# Design review: an antibody Fv against a TehB-like domain protein

The target was a tellurite resistance methyltransferase TehB-like domain-containing protein from Gammaproteobacteria, possibly represented here by a single domain.

Target sequence: MAEHVESPPAPAQLLEQFLPQLLATVELGEFVDLACGAGQNGLLLAQHGARVCFADRNEEALQRCQTAIERLPTAQQVGIRERVRYWPVDLEVEGENPLAGQSFAAVLVFRYLHRPLIPFLKQTIKPGGLLVYETFTVANRQFGRPNNERFLLQPGELGSWFADWQILHSEELLEQQPVPRAVAQLVARKPG

Starting Fv: VH: QVQLQQPGAELVKPGASVKVSCKASGYTFTSRQMYWVKQRPGQGLEWIGRIYPSDGLTNYNQKFKGKATLTVDKSSSTAYMQLSSLTSEDSAVYYCAITKLLLWNTMAYWGQGTSVTVSS VL: DIVMTQSQKFMSTSVGDRVSVTCKASQNINSFLAWYQQKPGQSPKALIYSASKRFSGVPDRFTGSGSGTDFTLTISNVQSEDLAEYFCQQDYSTPLTFGAGTKLELK

Computed backbone of the complex, before any changes:
């Protein structure tokens, strides 16, 4: 089959919904798009003036993030180049905190789950900082992938990990567009 | 392990065209932009343009629009630069080059160069 | 187009000396500058990116500095193998442009 390079995916709707709260934290520090893939979520924030770290183990995915920025008009591109960095990092290393030495005003996690990382996510977010987290639940098996329980949230699980934070949004839902899926969503603020 | 293989020399007549190849290996061909650079003897380096092998998008230095045409063949991991309507001003060494991953517009790896000689 | 000016076409030095090659941009390019070395009969070799960061395998004696419009490549403890031509290049915007080069000659 001939390969056609697809357009980058749109930013997550949850991120757009909470954009005002995210932009209110820009002065607190750097944002990170964890396991960022094509980087559409982090790029939305960078285009609104946030400092963004794009983190992924796949350097070629990070190169696609950079290519998307390269194709912007020069005036916009230069400002974003000053505000972004790329972090090739394996978030699943055993016996280590892969986020050690990092401190973020906001953490974006989409379509990614590695339970041992959760305590380190809580640690790496600055007081008053935000977590935006959306990924698949076990109910997603009815729609296909992912279907391995290691990558699927149990009912209530995401919210339980952050019960000691200020919860701005917590939902478990079925979405039909752009494709059918079952997800949990959390937007939470770390106590100050 | 990154390699960019170019023919060593091309001898061509004025008014003709030449197509210089750059065969890439040791990396994912579609992951990095390919750059072309001209160097005349005793002169500096001139950026001709770049091509994104993933979709064929090109950006040309305005000076070389109509002179150079950049293409790629993804199946053979080969980039091409065609020079048209050759004159003595086109006699030069032509390099292909690529960036290092996550590096902006700096040509980290270079081919050995193709010496194009336009003889009358 | 952004003009990159290397005011010295030739520089003479001795082994062990410290030499500075300068490069000036016609407008602010932040730190979006690279340095290349080219020895006779060879293709260019990348030395420095982002004005001050060395490529892997480049000796510590090569140091890049500067931002904005004024940039410097400093070679401390010059060695005989450093006989080469040095080019700066801005990567701020297309068209990418190079300085005319500075040829380092040993006495």
């Amino acid at each position: 089959m001939a390969e056609h390079v697809e357009s980058p995916p749109a930013p997550a709707q949850l991120l757009e919904q909470f954009l005002p709260q995210l932009l209110a934290t820009v002065e607190l520090g750097e944002f990170v798009d964890l396991a960022c893939g094509a980087g559409q979520n982090g790029l939305l924030l960078a285009q609104h003036g946030a400092r963004v770290c794009f983190a992924d183990r796949n350097e070629e995915a990070l190169q696609r993030c950079q290519t998307a920025i390269e194709r912007l008009p020069t005036a916009q591109q230069v400002g974003i180049r000053e505000r972004v960095r790329y972090w090739p990092v394996d978030l699943e290393v055993e016996g280590e905190n892969p986020l050690a030495g990092q401190s973020f005003a906001a953490v974006l996690v989409f379509r990614y789950l590695h339970r041992p990382l959760i305590p380190f996510l809580k640690q790496t977010i600055k007081p008053g900082g935000l977590l935006v987290y959306e990924t698949f639940t076990v109910a997603n098996r009815q729609f296909g992938r992912p279907n391995n329980e290691r990558f699927l949230l149990q009912p209530g699980e995401l919210g339980s990990w952050f019960a000691d934070w200020q919860i701005l949004h917590s939902e478990e839902l079925l979405e039909q567009q752009p494709v059918p899926r079952a997800v949990a969503q959390l937007v939470a603020r770390k106590p100050g | 392990q990154v390699q960019l293989q170019q023919p060593g020399a091309e001898l061509v007549k004025p008014g003709a065209s030449v197509k210089v190849s750059c065969k890439a290996s040791g990396y994912t061909f579609t992951s990095r932009q390919m750059y072309w650079v001209k160097q005349r003897p005793g002169q500096g380096l001139e950026w001709i343009g770049r091509i994104y092998p993933s979709d064929g998008l090109t950006n040309y230095n305005q000076k070389f629009k109509g002179k150079a045409t950049l293409t790629v063949d993804k199946s053979s991991s080969t980039a091409y630069m065609q020079l048209s309507s050759l004159t003595s001003e086109d006699s030069a060494v032509y390099y292909c080059a690529i960036t290092k991953l996550l590096l902006w517009n700096t040509m980290a790896y270079w081919g050995q160069g193709t010496s194009v000689t336009v003889s009358s | 187009d952004i003009v990159m000016t290397q005011s010295q076409k030739f520089m003479s030095t001795s082994v062990g000396d410290r030499v500075s090659v300068t490069c000036k941009a016609s407008q602010n390019i932040n730190s979006f500058l690279a340095w290349y070395q080219q020895k006779p009969g060879q293709s260019p070799k990348a030395l420095i990116y982002s004005a001050s960061k060395r490529f892997s395998g480049v000796p510590d004696r090569f140091t890049g500095s500067g931002s904005g419009t004024d940039f410097t490549l400093t070679i401390s403890n010059v060695q005989s193998e450093d006989l080469a031509e040095y080019f700066c290049q801005q990567d701020y915007s297309t068209p990418l442009t190079f300085g005319a080069g500075t040829k380092l000659e040993l006495k």

The site was mostly helical, running from target E60 to E82, with Y86 on a strand and E6 and P8 in a loop. Numbering is sequential along each chain, and residues without a heavy-chain or light-chain label belong to the target. All structures and effects came from computation, and none was measured.

Initially, the heavy-chain loops lay mainly along E60 to R71, while the light chain met V78, R81 and E82. Each variant was built on the best design so far, called the baseline, and compared with it.

## The heavy-chain loops and the light-chain edge

Variant 1 changed heavy-chain S to Y at position 31 and W to I at position 104, which greatly impaired predicted binding. In CDR-H1 the serine had rested against E60. In CDR-H3 the tryptophan had hydrogen-bonded to Q66 and covered I69, E70, Q77 and R81. No reliable pose emerged. Isoleucine may have fitted that broad surface poorly, but neither mutation was tested alone.

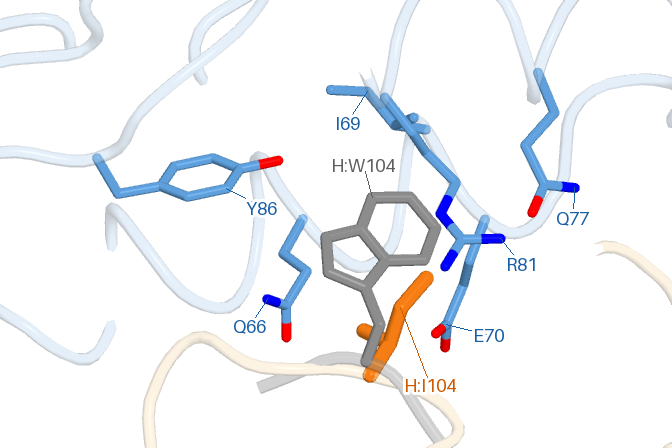
Heavy-chain W to I at position 104, with the old side chain gray, the new one orange, and target residues including Q66, I69 and R81 blue. These views use one predicted model apiece and draw its polar contacts as dashes; the discussion ignores those that don't recur across predictions.

Variant 2 combined heavy-chain T to I at position 28 and Y to E at position 52 with light-chain Y to I at position 92 and S to H at position 93. Swapped into the baseline, these sharply weakened modelled binding. The new light-chain residues lay against T74, V78 and R81, but heavy-chain I28 could not keep the threonine's hydrogen bond to E60. Heavy-chain E52 gave up the tyrosine's packing on T67 and R71 and its bond to E70, whose negative charge may also have repelled it.

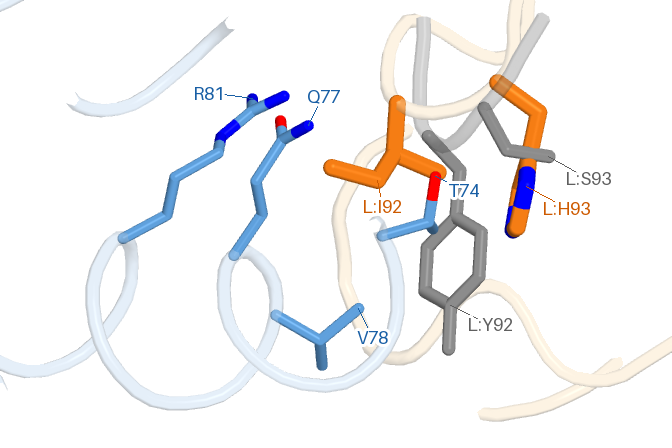
Light-chain Y to I at position 92 and S to H at position 93, with target T74, Q77, V78 and R81.

Variant 3 changed heavy-chain S to Y at position 31, S to D at position 54 and L to T at position 103, plus light-chain F to M at position 32. Predicted engagement improved, and all four were carried forward. Heavy-chain Y31 reached R64 as well as E60, and heavy-chain D54 turned a marginal contact with R71 into a salt bridge. The flexible methionine spread over V78, R81 and E82, where phenylalanine had met only R81. Together these gains presumably outweighed the hydrogen bonds to Q66 lost from heavy-chain positions 103 and 104.

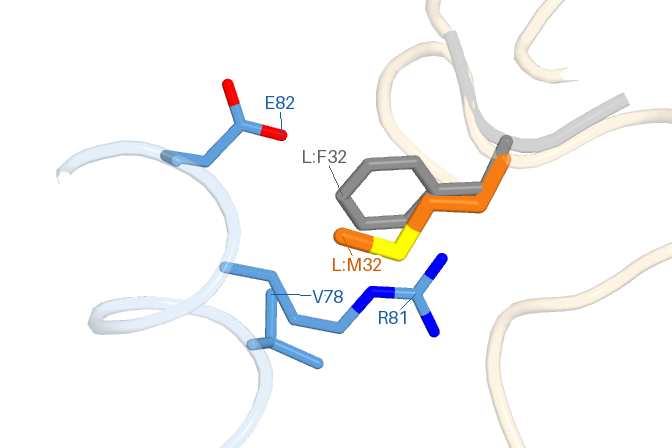
Light-chain F to M at position 32, with target V78, R81 and E82.

## The CDR3 loops and their neighbours

Variant 4 carried heavy-chain L to F at position 57 and L to Y at position 101, with light-chain Y to N at position 92 and S to Y at position 93. For this Fv, the set severely hindered predicted binding. Heavy-chain L57 had contacted R71, heavy-chain L101 had met E59 and Q63, and light-chain Y92 had covered V78. The added rings may have crowded the interface, but the complex was too uncertain to show a cause.

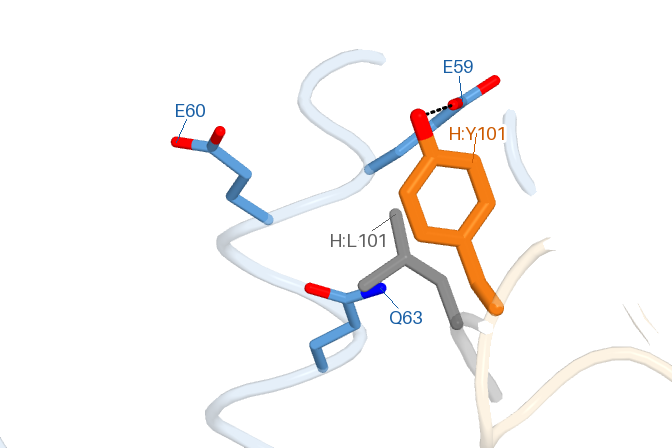
Heavy-chain L to Y at position 101, with target E59, E60 and Q63.

Variant 5 changed heavy-chain Q to R at position 33 and L to F at position 102, and light-chain M to L at position 32 and D to S at position 91, which greatly impaired computed binding. The Fv could not be placed with confidence. The old heavy-chain residues had bonded to E70 and packed against L62, Q63 and Y86, while both light-chain residues had held R81. Removing the aspartate's salt bridge to R81 was one plausible cause among several.

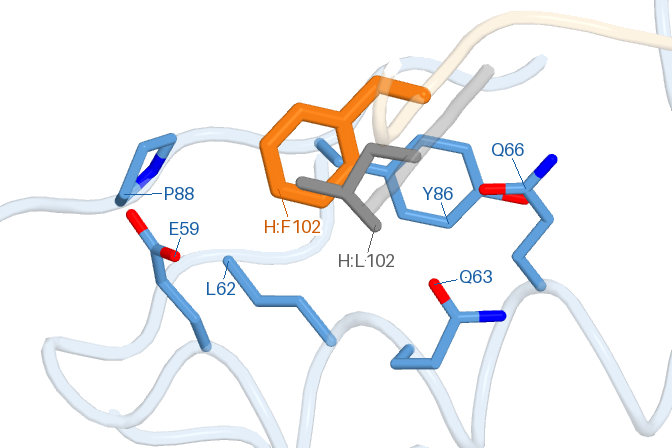
Heavy-chain L to F at position 102, with target residues including L62, Q63 and Y86.

## Around heavy-chain position 33

Variant 6 put heavy-chain Q to A at position 33 and T to V at position 106 into the baseline. The pair boosted predicted binding and was kept. Alanine gave up the glutamine's hydrogen bond to E70 and only grazed T67, while heavy-chain position 106 made no lasting contact in either form.

The benefit therefore seemed indirect, perhaps from the loops settling differently. Heavy-chain T28 and Y31 gained backbone hydrogen bonds to E60 and T67 respectively, and heavy-chain R32 met Q63. Heavy-chain L101 stopped packing against E59 and Q63 and now lay against L62, Q66 and Y86.

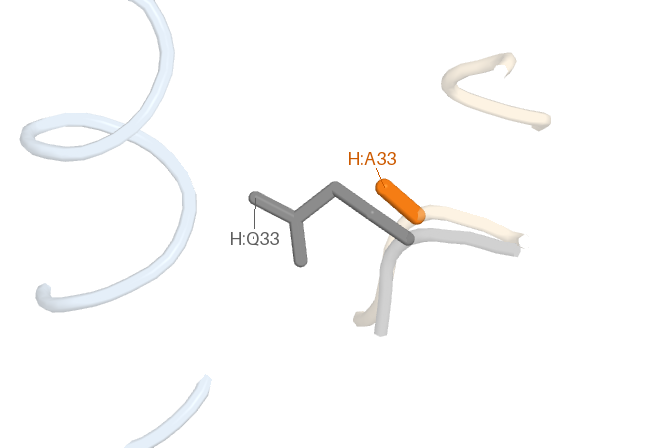
Heavy-chain Q to A at position 33, with the old binder laid onto the new pose and no target residue close enough to draw.

Variant 7 changed heavy-chain A to K at position 33 and T to S at position 99. Modelled engagement fell far below the baseline. Lysine formed a salt bridge with E70, while serine lost the threonine's faint contacts. The pose shifted, and the contacts just gained by heavy-chain T28, Y31 and R32 disappeared. The new charge pair apparently did not repay that disturbance.

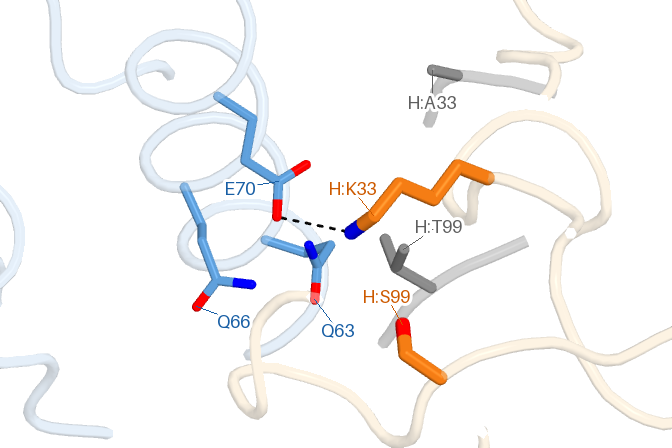
Heavy-chain A to K at position 33 and T to S at position 99, with target Q63, Q66 and E70.

## The loops facing target Q63 and Q66

In variant 8, heavy-chain R to Y at position 32 and L to N at position 101 strongly hindered predicted binding. Tyrosine preserved the arginine's contact with Q63. Asparagine, however, lost the leucine's packing against L62, Q66 and Y86 and its backbone bond to Q63. A small polar group probably suited this partly hydrophobic patch poorly.

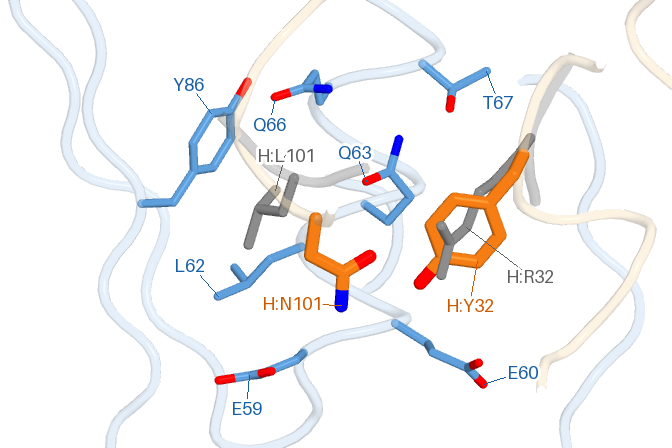
Heavy-chain L to N at position 101 and R to Y at position 32, with target residues including L62, Q63, Q66 and Y86.

Variant 9 changed heavy-chain Y to S at position 31, T to K at position 99 and N to F at position 105, plus light-chain M to Y at position 32, which impaired computed binding. Lysine bonded to Q66 and paired with E70, and the light-chain tyrosine bonded to E82. Against that, serine offered only a hydrogen bond to E60 where the ring had covered H4, E60 and R64, and phenylalanine lost the asparagine's bond to Q77. The added polar contacts seemed insufficient compensation.

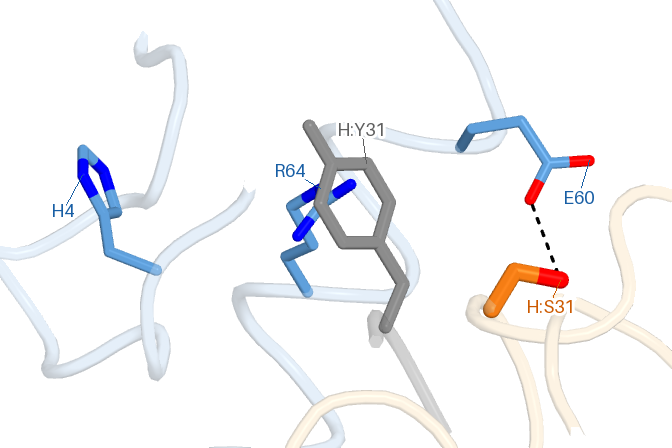
Heavy-chain Y to S at position 31, with target H4, E60 and R64.

Variant 10 introduced only heavy-chain K to Y at position 100 into the baseline, and predicted binding weakened. A backbone hydrogen bond to Q66 gave way to a hydrogen bond to E59. Heavy-chain N105 also lost Q77 and light-chain Y92 lost T74, suggesting that the ring's effect spread beyond its own position.

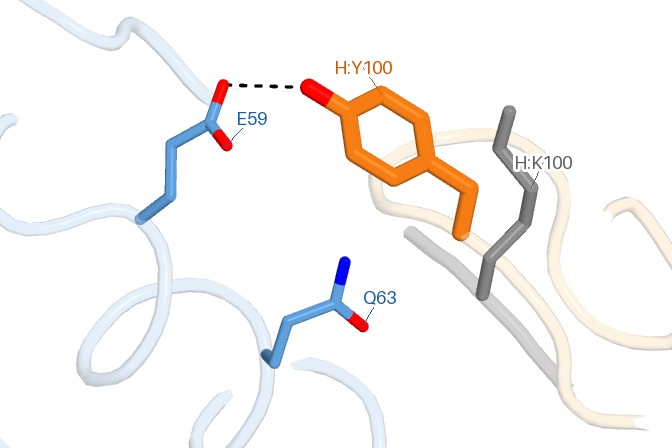
Heavy-chain K to Y at position 100, with target E59 and Q63.

Variant 11 paired heavy-chain Y to W at position 35 with L to P at position 101. Expected engagement was greatly reduced. Either aromatic residue only brushed E70. Proline touched Q63 but abandoned the leucine's patch on L62, Q66 and Y86. The backbone bond to Q63 also went, possibly because proline restricts loop shape and lacks an amide hydrogen.

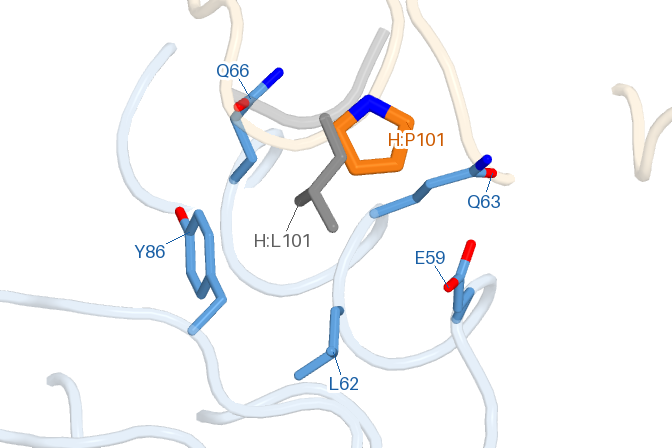
Heavy-chain L to P at position 101, with target residues including L62, Q63, Q66 and Y86.

## Along the helical face from target E60 to R81

In variant 12, heavy-chain Y to L at position 31 and D to Y at position 55 severely hindered modelled binding. Leucine retained contact with E60, R64 and T67 but lost H4. In CDR-H2, the new tyrosine lay against R71 and bonded to the backbone of E6, at the cost of the aspartate's salt bridge. R71 may have preferred a charged partner, although the two effects were not separated.

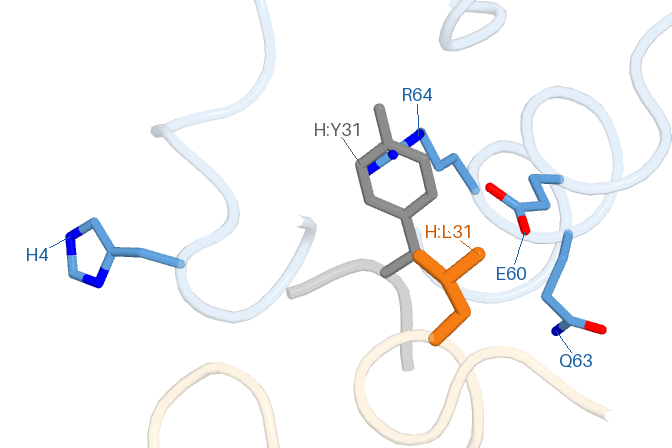
Heavy-chain Y to L at position 31, with target H4, E60, Q63 and R64.

Variant 13 changed heavy-chain T to I at position 28, D to S at position 54 and W to A at position 104, plus light-chain D to E at position 91, which greatly impaired predicted binding. The replaced residues had supplied hydrogen bonds to E60, salt bridges to R71 and R81, and broad packing around I69. No trustworthy pose remained, so the loss could not be traced to any one of them.

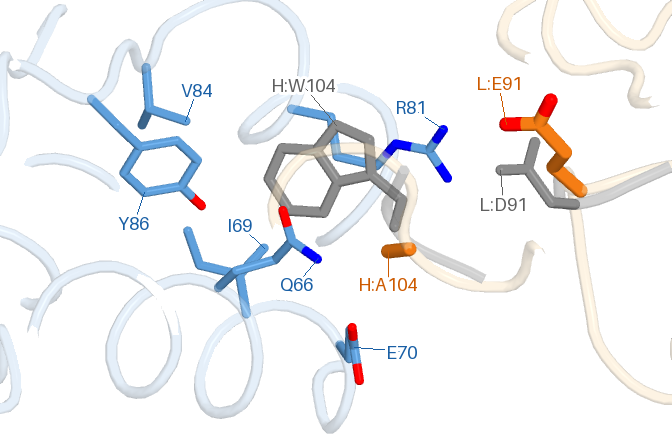
Heavy-chain W to A at position 104 and light-chain D to E at position 91, laid onto the earlier pose, with target residues including Q66, I69 and R81.

Variant 14 swapped heavy-chain Y to R at position 31 into the baseline and lowered computed binding. The tyrosine's packing against H4, E60 and R64 was replaced by a positive charge close to R64. Repulsion probably contributed, and neighbouring heavy-chain T28 and R32 lost their contacts with E60 and Q63.

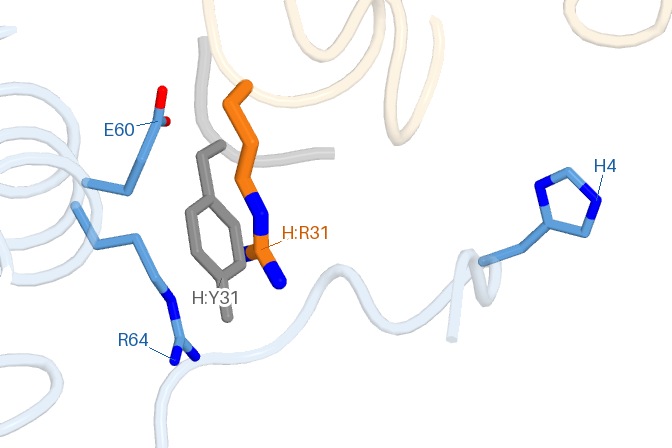
Heavy-chain Y to R at position 31, with target H4, E60 and R64.

Variant 15 changed heavy-chain W to L at position 104. Predicted engagement improved over the baseline, and the mutation was kept. Leucine held on to Q66, I69 and R81, released V84 and Y86, and added E70. Heavy-chain Y35 and Y52 also gained hydrogen bonds to E70. The smaller side chain may have let the loops close around that glutamate while still covering I69, a fit that beta-branched isoleucine or tiny alanine might not offer.

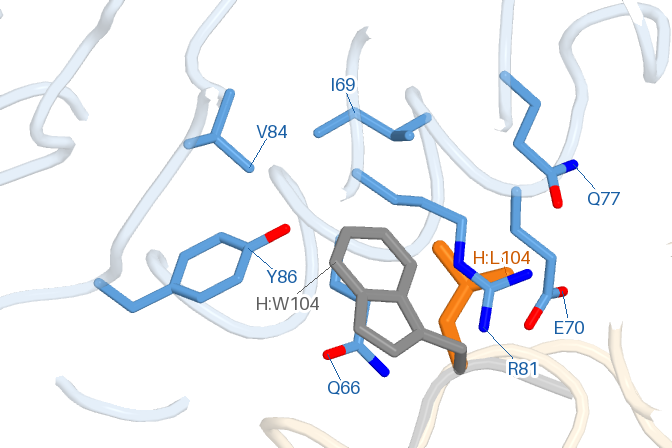
Heavy-chain W to L at position 104, with target residues including Q66, I69, E70 and R81.

## The whole interface

Variant 15 was the best design overall, with a confidently modelled interface and far better predicted binding than the start. It carried the new heavy-chain residues Y31, A33, D54, T103, L104 and V106, along with light-chain M32.

Final Fv: VH: QVQLQQPGAELVKPGASVKVSCKASGYTFTYRAMYWVKQRPGQGLEWIGRIYPDDGLTNYNQKFKGKATLTVDKSSSTAYMQLSSLTSEDSAVYYCAITKLLTLNVMAYWGQGTSVTVSS VL: DIVMTQSQKFMSTSVGDRVSVTCKASQNINSMLAWYQQKPGQSPKALIYSASKRFSGVPDRFTGSGSGTDFTLTISNVQSEDLAEYFCQQDYSTPLTFGAGTKLELK

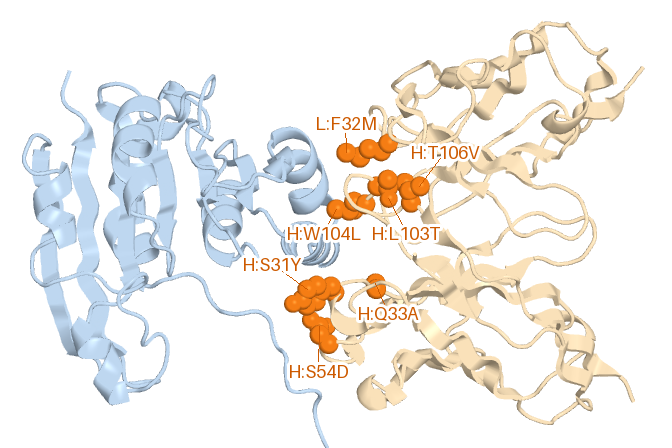
The final complex, with the target pale blue, the binder pale orange and side chains that differ from the start as orange spheres.

At the centre, the predictions favored leucines at heavy-chain positions 101, 102 and 104, covering L62, I69 and Y86, with CDR-H3 backbone bonds to Q63 and Q66. In CDR-H1 they favored a hydrogen-bonding threonine at position 28, a tyrosine over E60 and R64 at position 31, and a small residue at position 33, whose benefit was seen only alongside heavy-chain V106.

The favored designs met target arginines with acids: heavy-chain D54 and D55 for R71, and light-chain D91 for R81. Light-chain M32 and Y92 supplied packing around V78, while heavy-chain Y35 and Y52 gave E70 neutral hydrogen-bond partners.

Single mutations argued against arginine at heavy-chain position 31 and tyrosine at heavy-chain position 100. Less certainly, since these came in combinations, the predictions disfavored long basic residues at heavy-chain position 33, replacing heavy-chain L101, removing the aspartates, and adding polar contacts at the expense of established packing and backbone bonds.